# Edits to a minibinder against a Vibrio DUF7683 domain-containing protein

The binder covered a patch of strands and adjoining loops, where aromatic side chains lay among acidic ones, on a DUF7683 domain-containing protein from an unclassified Vibrio. All structures and binding effects described here were computed, not measured.

Target sequence: MSRVIRYFDKVTEDFVDEITLPDIALKELQESFGTSSDDPMYEVFPIGEQNSIFLKRYVDVNFDFVKFDYFLDYDAD

Starting minibinder, 82 residues: GKSEKEELEELMEELEEFMREFGKENGVSEKEVNEFIDRLREYFEKDPEKGVKVLRRILKASTKREKAYMLVKLLQIVALLQ

The two are predicted to dock like this:
């Protein structure tokens, strides 16, 4: 089981790549994405600028919100 | 304003139109699409507030491909609750 960032080119609509995240406490994710403490966060969540500031504590990603749309996703394996 | 149930219904109607169009383009039968819609309605009836939040996220996606990506993941989650 892992969480990943998946992202798409806004213009071509192509899937670009995925980036595997290290383990991040669920509570931190819930707080960053503004969801309740009983949400296991299995759905796909769009990543915005505030989320990116949080996520950059854990992963070295150069977010380019002009070019790409980014999503937090959960892989059950 | 609108109640959460009214907003959920409006968002579901918009998603259903997307699901029917996407299903047709990808060779999914009307029967299968209707079954997926019924499962989603059943899932969200238990928690309309969650339904509104989830559907807003999906329907705000910039592209059709992103909406499809988020929708397929949602359907997988709903299937696991069976």
């Amino acid at each position: 089981m892992s969480r990943v960032i998946r992202y798409f080119d806004k213009v071509t609509e192509d899937f670009v790549d995925e980036i595997t995240l290290p383990d991040i406490a669920l509570k931190e994710l819930q707080e960053s994405f503004g969801t309740s403490s009983d949400d296991p966060m299995y759905e796909v969540f769009p990543i915005g600028e505030q989320n990116s500031i949080f996520l950059k504590r854990y992963v070295d990603v150069n977010f380019d919100f002009v070019k790409f749309d980014y999503f937090l996703d959960y892989d059950a394996d | 304003g609108k109640s959460e149930k009214e907003e959920l219904e409006e968002l579901m109607e918009e998603l259903e139109e997307f699901m029917r169009e996407f299903g047709k383009e990808n060779g999914v039968s009307e029967k299968e699409v209707n079954e997926f819609i019924d499962r989603l309605r059943e899932y969200f009836e238990k928690d309309p507030e969650k339904g509104v939040k989830v559907l807003r996220r999906i329907l705000k996606a910039s592209t059709k491909r992103e909406k499809a990506y988020m929708l397929v993941k949602l359907l997988q989650i709903v299937a696991l609750l069976q």

On binder helix 4, E66, Y69 and M70 covered target F8, V44 and F71, while K73 paired with target D73 and D75. Helix 3 and the connecting loop supplied flanking contacts. Each step was compared with the parent sequence, the best design up to that point.

## Step 1: V54→H/R57→W/I77→W

Carrying V54→H/R57→W/I77→W, the binder was predicted to bind far worse than the parent sequence. The original residues lay along the target loop from Y42 to P46, and the variant could not be placed reliably. The bulky rings may have crowded that loop, although no single edit could be blamed.

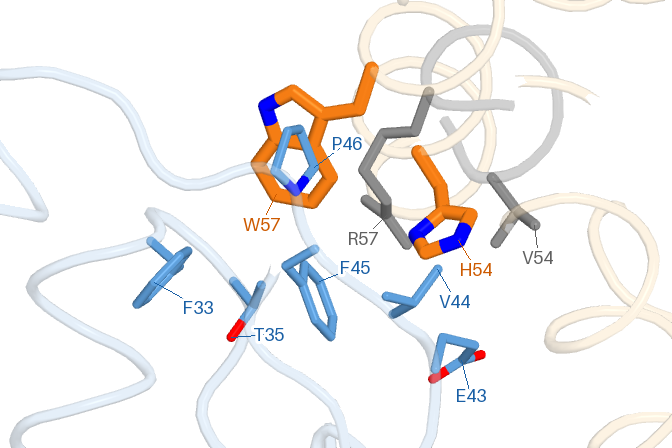
Binder R57→W and V54→H near target E43, F45 and P46, with old side chains gray, new ones orange and target residues blue. Here and below, any dashes link polar atoms that lie close in one sampled model; only those that persist from model to model count as bonds in the text.

## Step 2: E66→M

In the model, E66→M seemed highly unfavorable to binding. Binder E66 had rested against target F8 and F71, close to the like-charged D69. Methionine removed that charge, yet no dependable binding geometry emerged, a result the contacts did not explain.

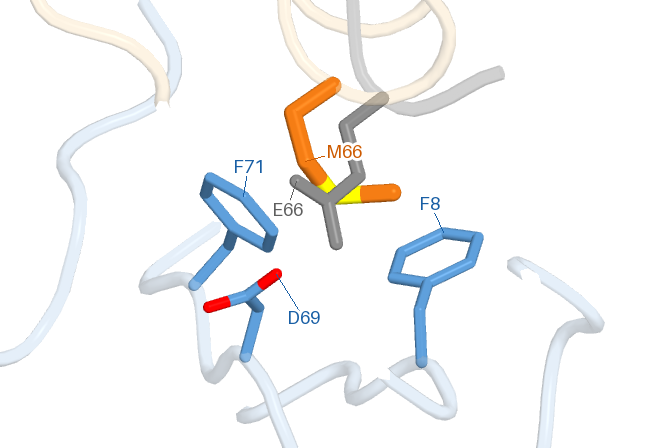
Binder E66→M beside target F8, D69 and F71.

## Step 3: E32→K/E66→M/Q76→K

The binder bearing E32→K/E66→M/Q76→K greatly underperformed the parent sequence in predicted binding. Neither E32 on helix 2 nor Q76 on helix 4 had touched the target consistently. With these lysines accompanying M66, the complex remained uncertain.

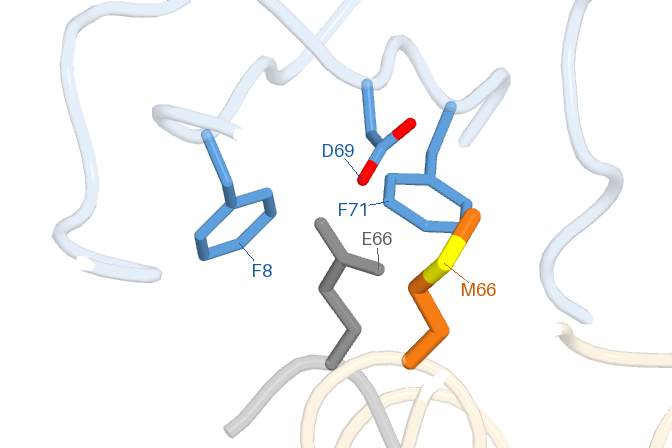
Binder E66→M with target F8, D69 and F71.

## Step 4: Y69→W

Once Y69→W was made, the modelled interaction was severely undermined. Tryptophan kept the packing against target R6, F8, V44 and F71 but lost the hydrogen bond to target D73. New contacts from binder R65 and M70 did not compensate, suggesting that the tyrosine hydroxyl mattered.

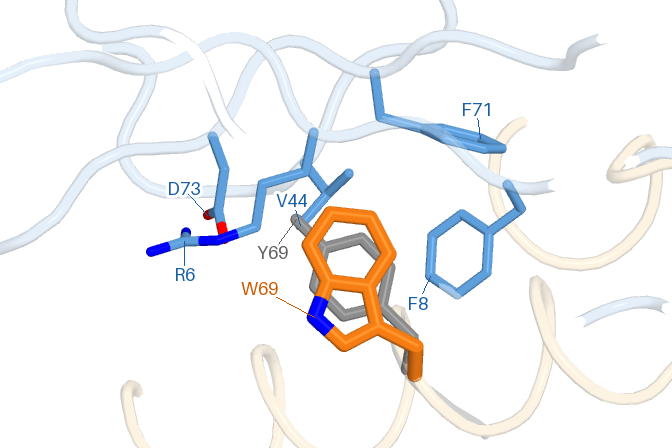
Binder Y69→W among target R6, F8, V44, F71 and D73.

## Step 5: E66→D

The net prediction for E66→D was poorer binding. The shorter acid stayed near target D69 but no longer reached F8, apparently keeping the repulsion while giving up packing. Binder K73 also lost its salt bridge to target D75.

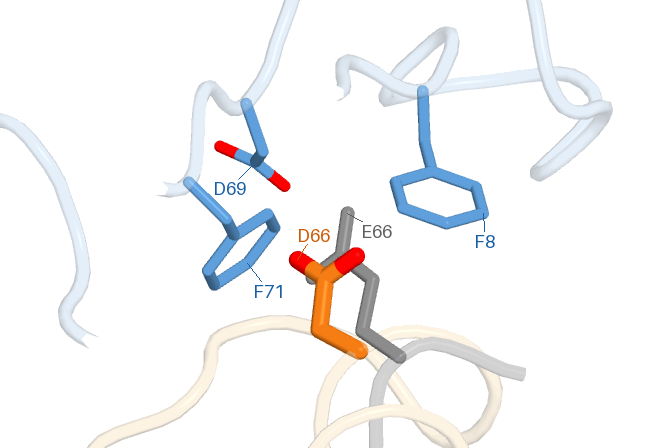
Binder E66→D near target F8, D69 and F71.

## Step 6: E66→Q

With E66→Q, the binder was greatly impaired in predicted binding. Glutamine offered glutamate's size without its charge, yet the binder found no reliable position. Neutralizing the side chain beside target D69 was evidently no remedy in this parent sequence.

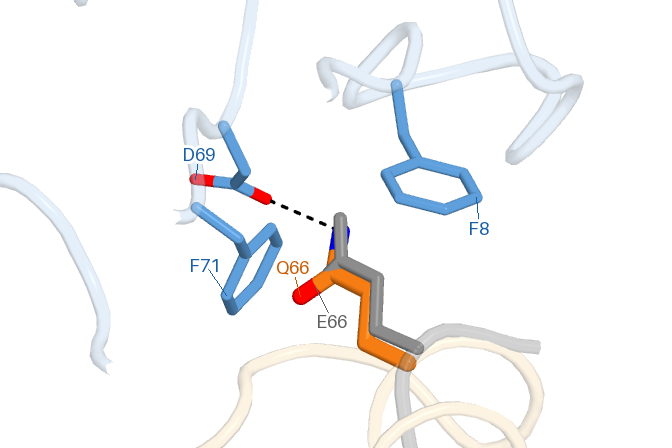
Binder E66→Q facing target F8, D69 and F71.

## Step 7: K50→N/S62→D/K73→Y

K50→N/S62→D/K73→Y appeared strongly unfavorable to computed binding. The lysines had formed salt bridges with target E43, D73 and D75, and binder S62 had hydrogen-bonded to target D69. The new geometry was uncertain, but a more negative binder plausibly suited this acidic surface poorly.

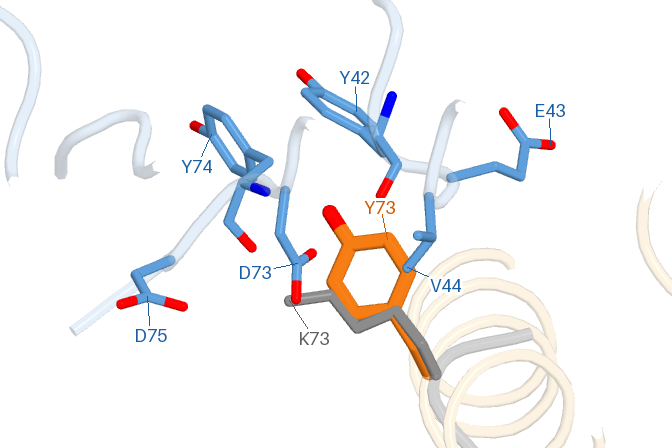
Binder K73→Y, overlaid on the parent pose, near target V44, D73, Y74 and D75.

## Step 8: R57→H

The binder bearing R57→H fell far behind the parent sequence in predicted binding. Binder R57 had stretched from helix 3 across target F45 and P46. Histidine may have lacked the reach, though no trustworthy complex was available to show this.

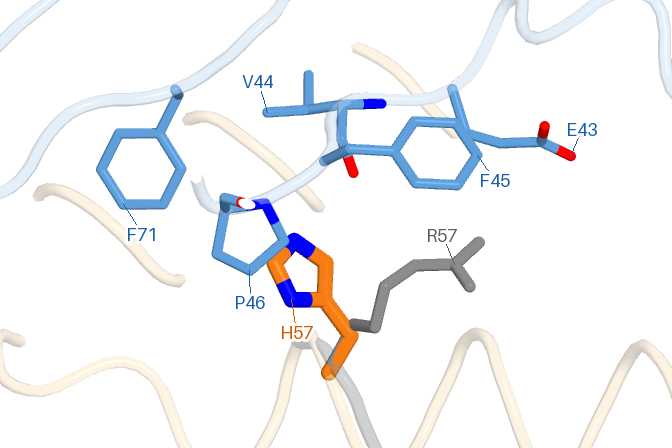
Binder R57→H, overlaid on the parent pose, near target E43, F45 and P46.

## Step 9: V54→S

Once V54→S was made, the predicted interaction was greatly strengthened. On helix 3, valine had only grazed target E43, whereas serine hydrogen-bonded to it. Binder R57 took over the salt bridge to E43 from K50, and binder L74 gained contact with the same residue. A small hydroxyl probably accommodated the carboxylate better than a nonpolar branch. The edit was carried forward.

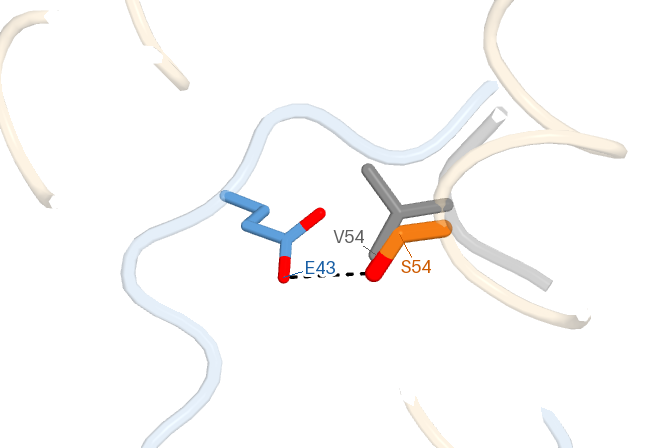
Binder V54→S beside target E43.

## Step 10: K53→A/S62→R/E66→M

The computed result of K53→A/S62→R/E66→M was improved binding, and all three edits entered the parent sequence. In the binder loop, S62 had only brushed target D69; R62 formed a salt bridge with it and hydrogen-bonded to the backbone of target K10, despite the lysine's like charge. Binder M66 lay against target F8 and F71 without repelling D69, and A53 gave up a marginal contact with target G34.

E66→M had been damaging in step 2, so its effect may have depended on S54 or R62. The individual contributions were not isolated.

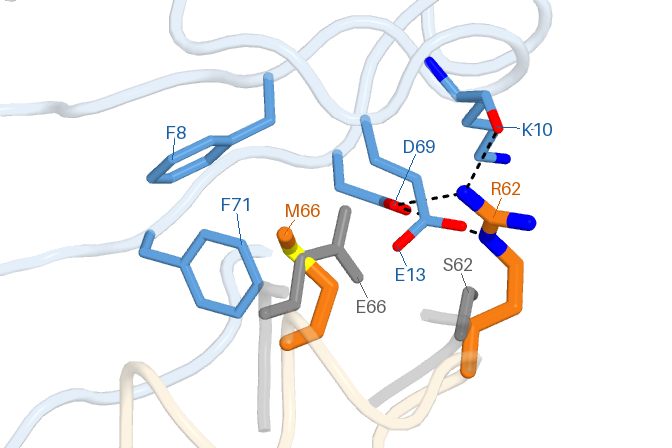
Binder E66→M and S62→R near target F8, K10, D69 and F71.

## Step 11: K50→H

Carrying K50→H, the binder was essentially unchanged in predicted binding. Histidine hydrogen-bonded to target E43, which lysine had scarcely reached. The bond perhaps added little because binder S54 and R57 already engaged that acid. K50 was retained.

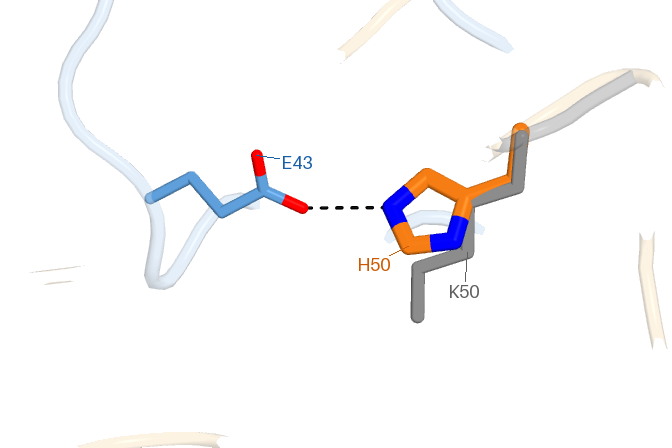
Binder K50→H beside target E43.

## Step 12: K50→V/R57→K/K73→R

K50→V/R57→K/K73→R seemed very unfavorable to modelled binding. Binder V50 lost a faint contact with target E43, while K57 preserved the salt bridge there. Binder R73 still paired with target D73, but lost the hydrogen bond to the Y74 backbone and approached the positive target R6. That shift offered a plausible, unisolated cause.

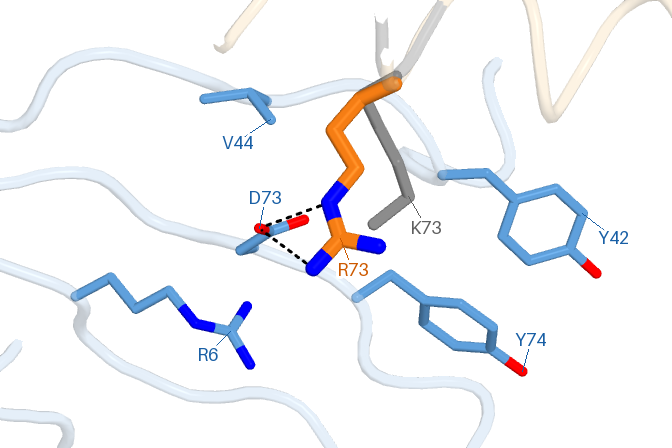
Binder K73→R near target R6, D73 and Y74.

## Step 13: K5→R/R62→S/T63→S

The binder bearing K5→R/R62→S/T63→S was predicted to underperform the parent sequence. Position 5, on helix 1, made no lasting target contact. Binder S62 traded the salt bridge with target D69 for a hydrogen bond and lost target K10. Binder S63 kept its hydrogen bond to target E13 but not its packing. Either loop edit could have contributed.

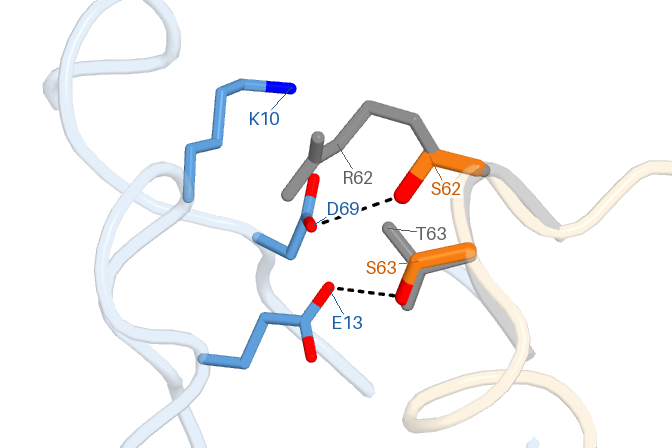
Binder R62→S and T63→S near target K10, E13 and D69.

## Step 14: T63→I

Once T63→I was made, the computed interaction was sharply weakened, and the binder's placement became unclear. Isoleucine kept threonine's branching but lacked the hydroxyl suited to hydrogen bonding with target E13, which probably accounted for the loss.

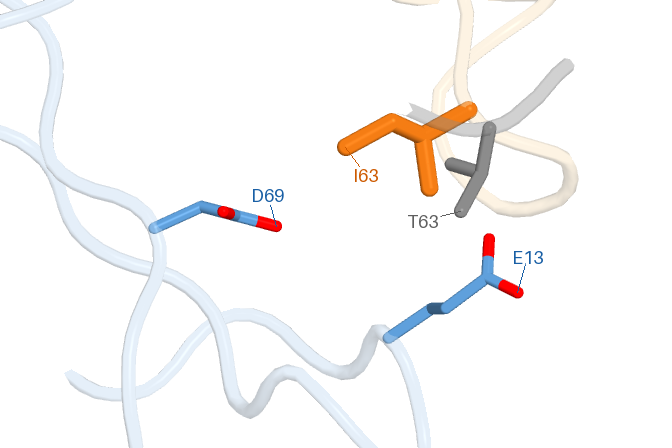
Binder T63→I, overlaid on the parent pose, near target E13 and D69.

## Step 15: R62→L/M70→K/K73→R

For R62→L/M70→K/K73→R, the prediction was much poorer binding, with no well-defined complex. Leucine could not keep the salt bridge to target D69, and lysine introduced charge where binder M70 had covered target V44 and F71. Either change, or the arginine at binder position 73, may have been responsible.

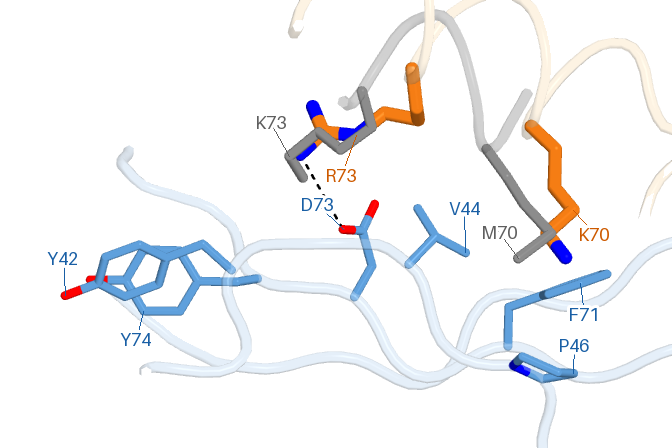
Binder K73→R and M70→K near target V44, F71 and D73.

## Step 16: I77→L

Carrying I77→L, the binder was expected to bind about as well as the parent sequence. Leucine touched target Y42 but no longer E43. Binder K73 also lost its bond to the target Y74 backbone, suggesting that this loss alone did not explain step 12. I77 was kept.

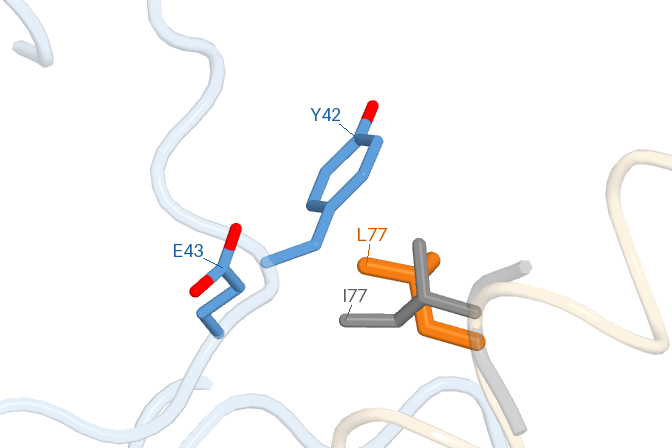
Binder I77→L beside target Y42 and E43.

## Step 17: M70→F

M70→F appeared unfavorable to predicted binding. Phenylalanine retained contact with target V44 and F71 and added P46, so the contacts did not account for the decline. The rigid ring may have fitted less well than flexible methionine.

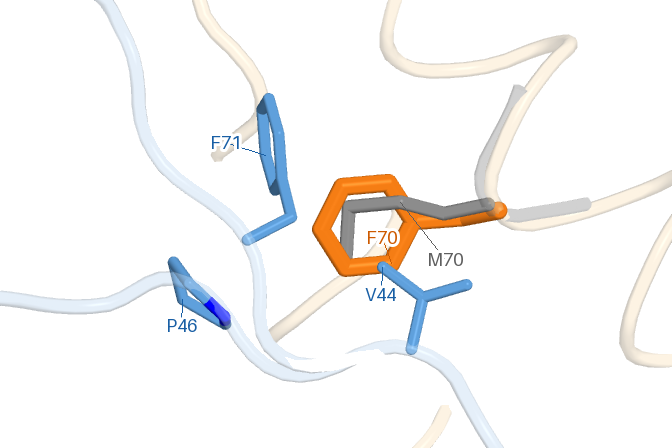
Binder M70→F among target V44, P46 and F71.

## Step 18: I77→M

The binder bearing I77→M matched the parent sequence in computed binding. Like isoleucine, methionine rested on target Y42 and E43. A salt bridge regained between binder K73 and target D75 brought no clear benefit, and the edit was not adopted.

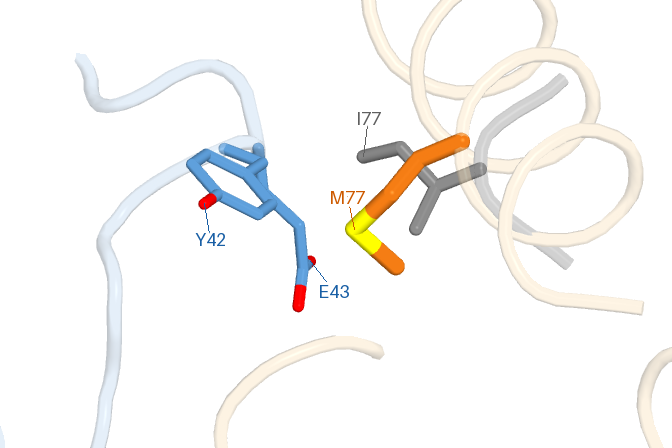
Binder I77→M beside target Y42 and E43.

## The final design and the target's preferences

The best design came from step 10, carried K53→A/V54→S/S62→R/E66→M, and was predicted to bind far better than the start, with a confidently modelled interface.

Final sequence: GKSEKEELEELMEELEEFMREFGKENGVSEKEVNEFIDRLREYFEKDPEKGVASLRRILKARTKRMKAYMLVKLLQIVALLQ

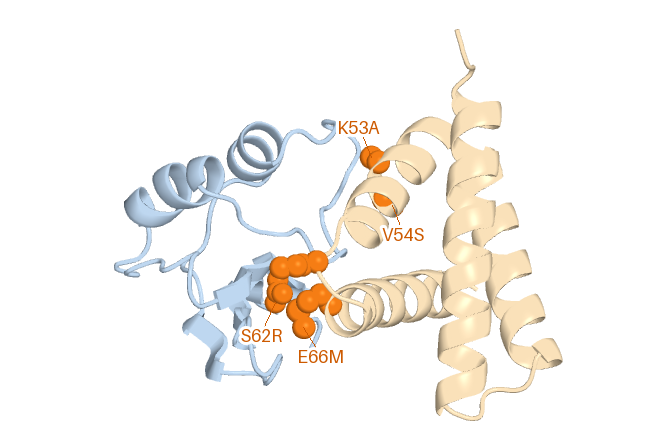
The final complex, with the target pale blue, the binder pale orange and side chains that differ from the start as orange spheres.

The predictions favored a nonpolar center over target F8, V44 and F71, formed by binder M66, M70 and Y69, with the tyrosine also hydrogen-bonding to target D73. Around it, they favored hydroxyls and positive side chains facing the target's acids: binder S54 and R57 at E43, R62 at D69, T63 at E13, and K73 at D73. Binder R65 paired with target D14 but was never varied. Position 77 accepted isoleucine, leucine or methionine.

On the binder, the predictions argued against tryptophan at 69, phenylalanine at 70, histidine at 57 and isoleucine at 63. Every combination that replaced K73 or R62 also fared worse. Methionine at 66 was favored only alongside the other retained edits, so its value appeared to depend on its surroundings.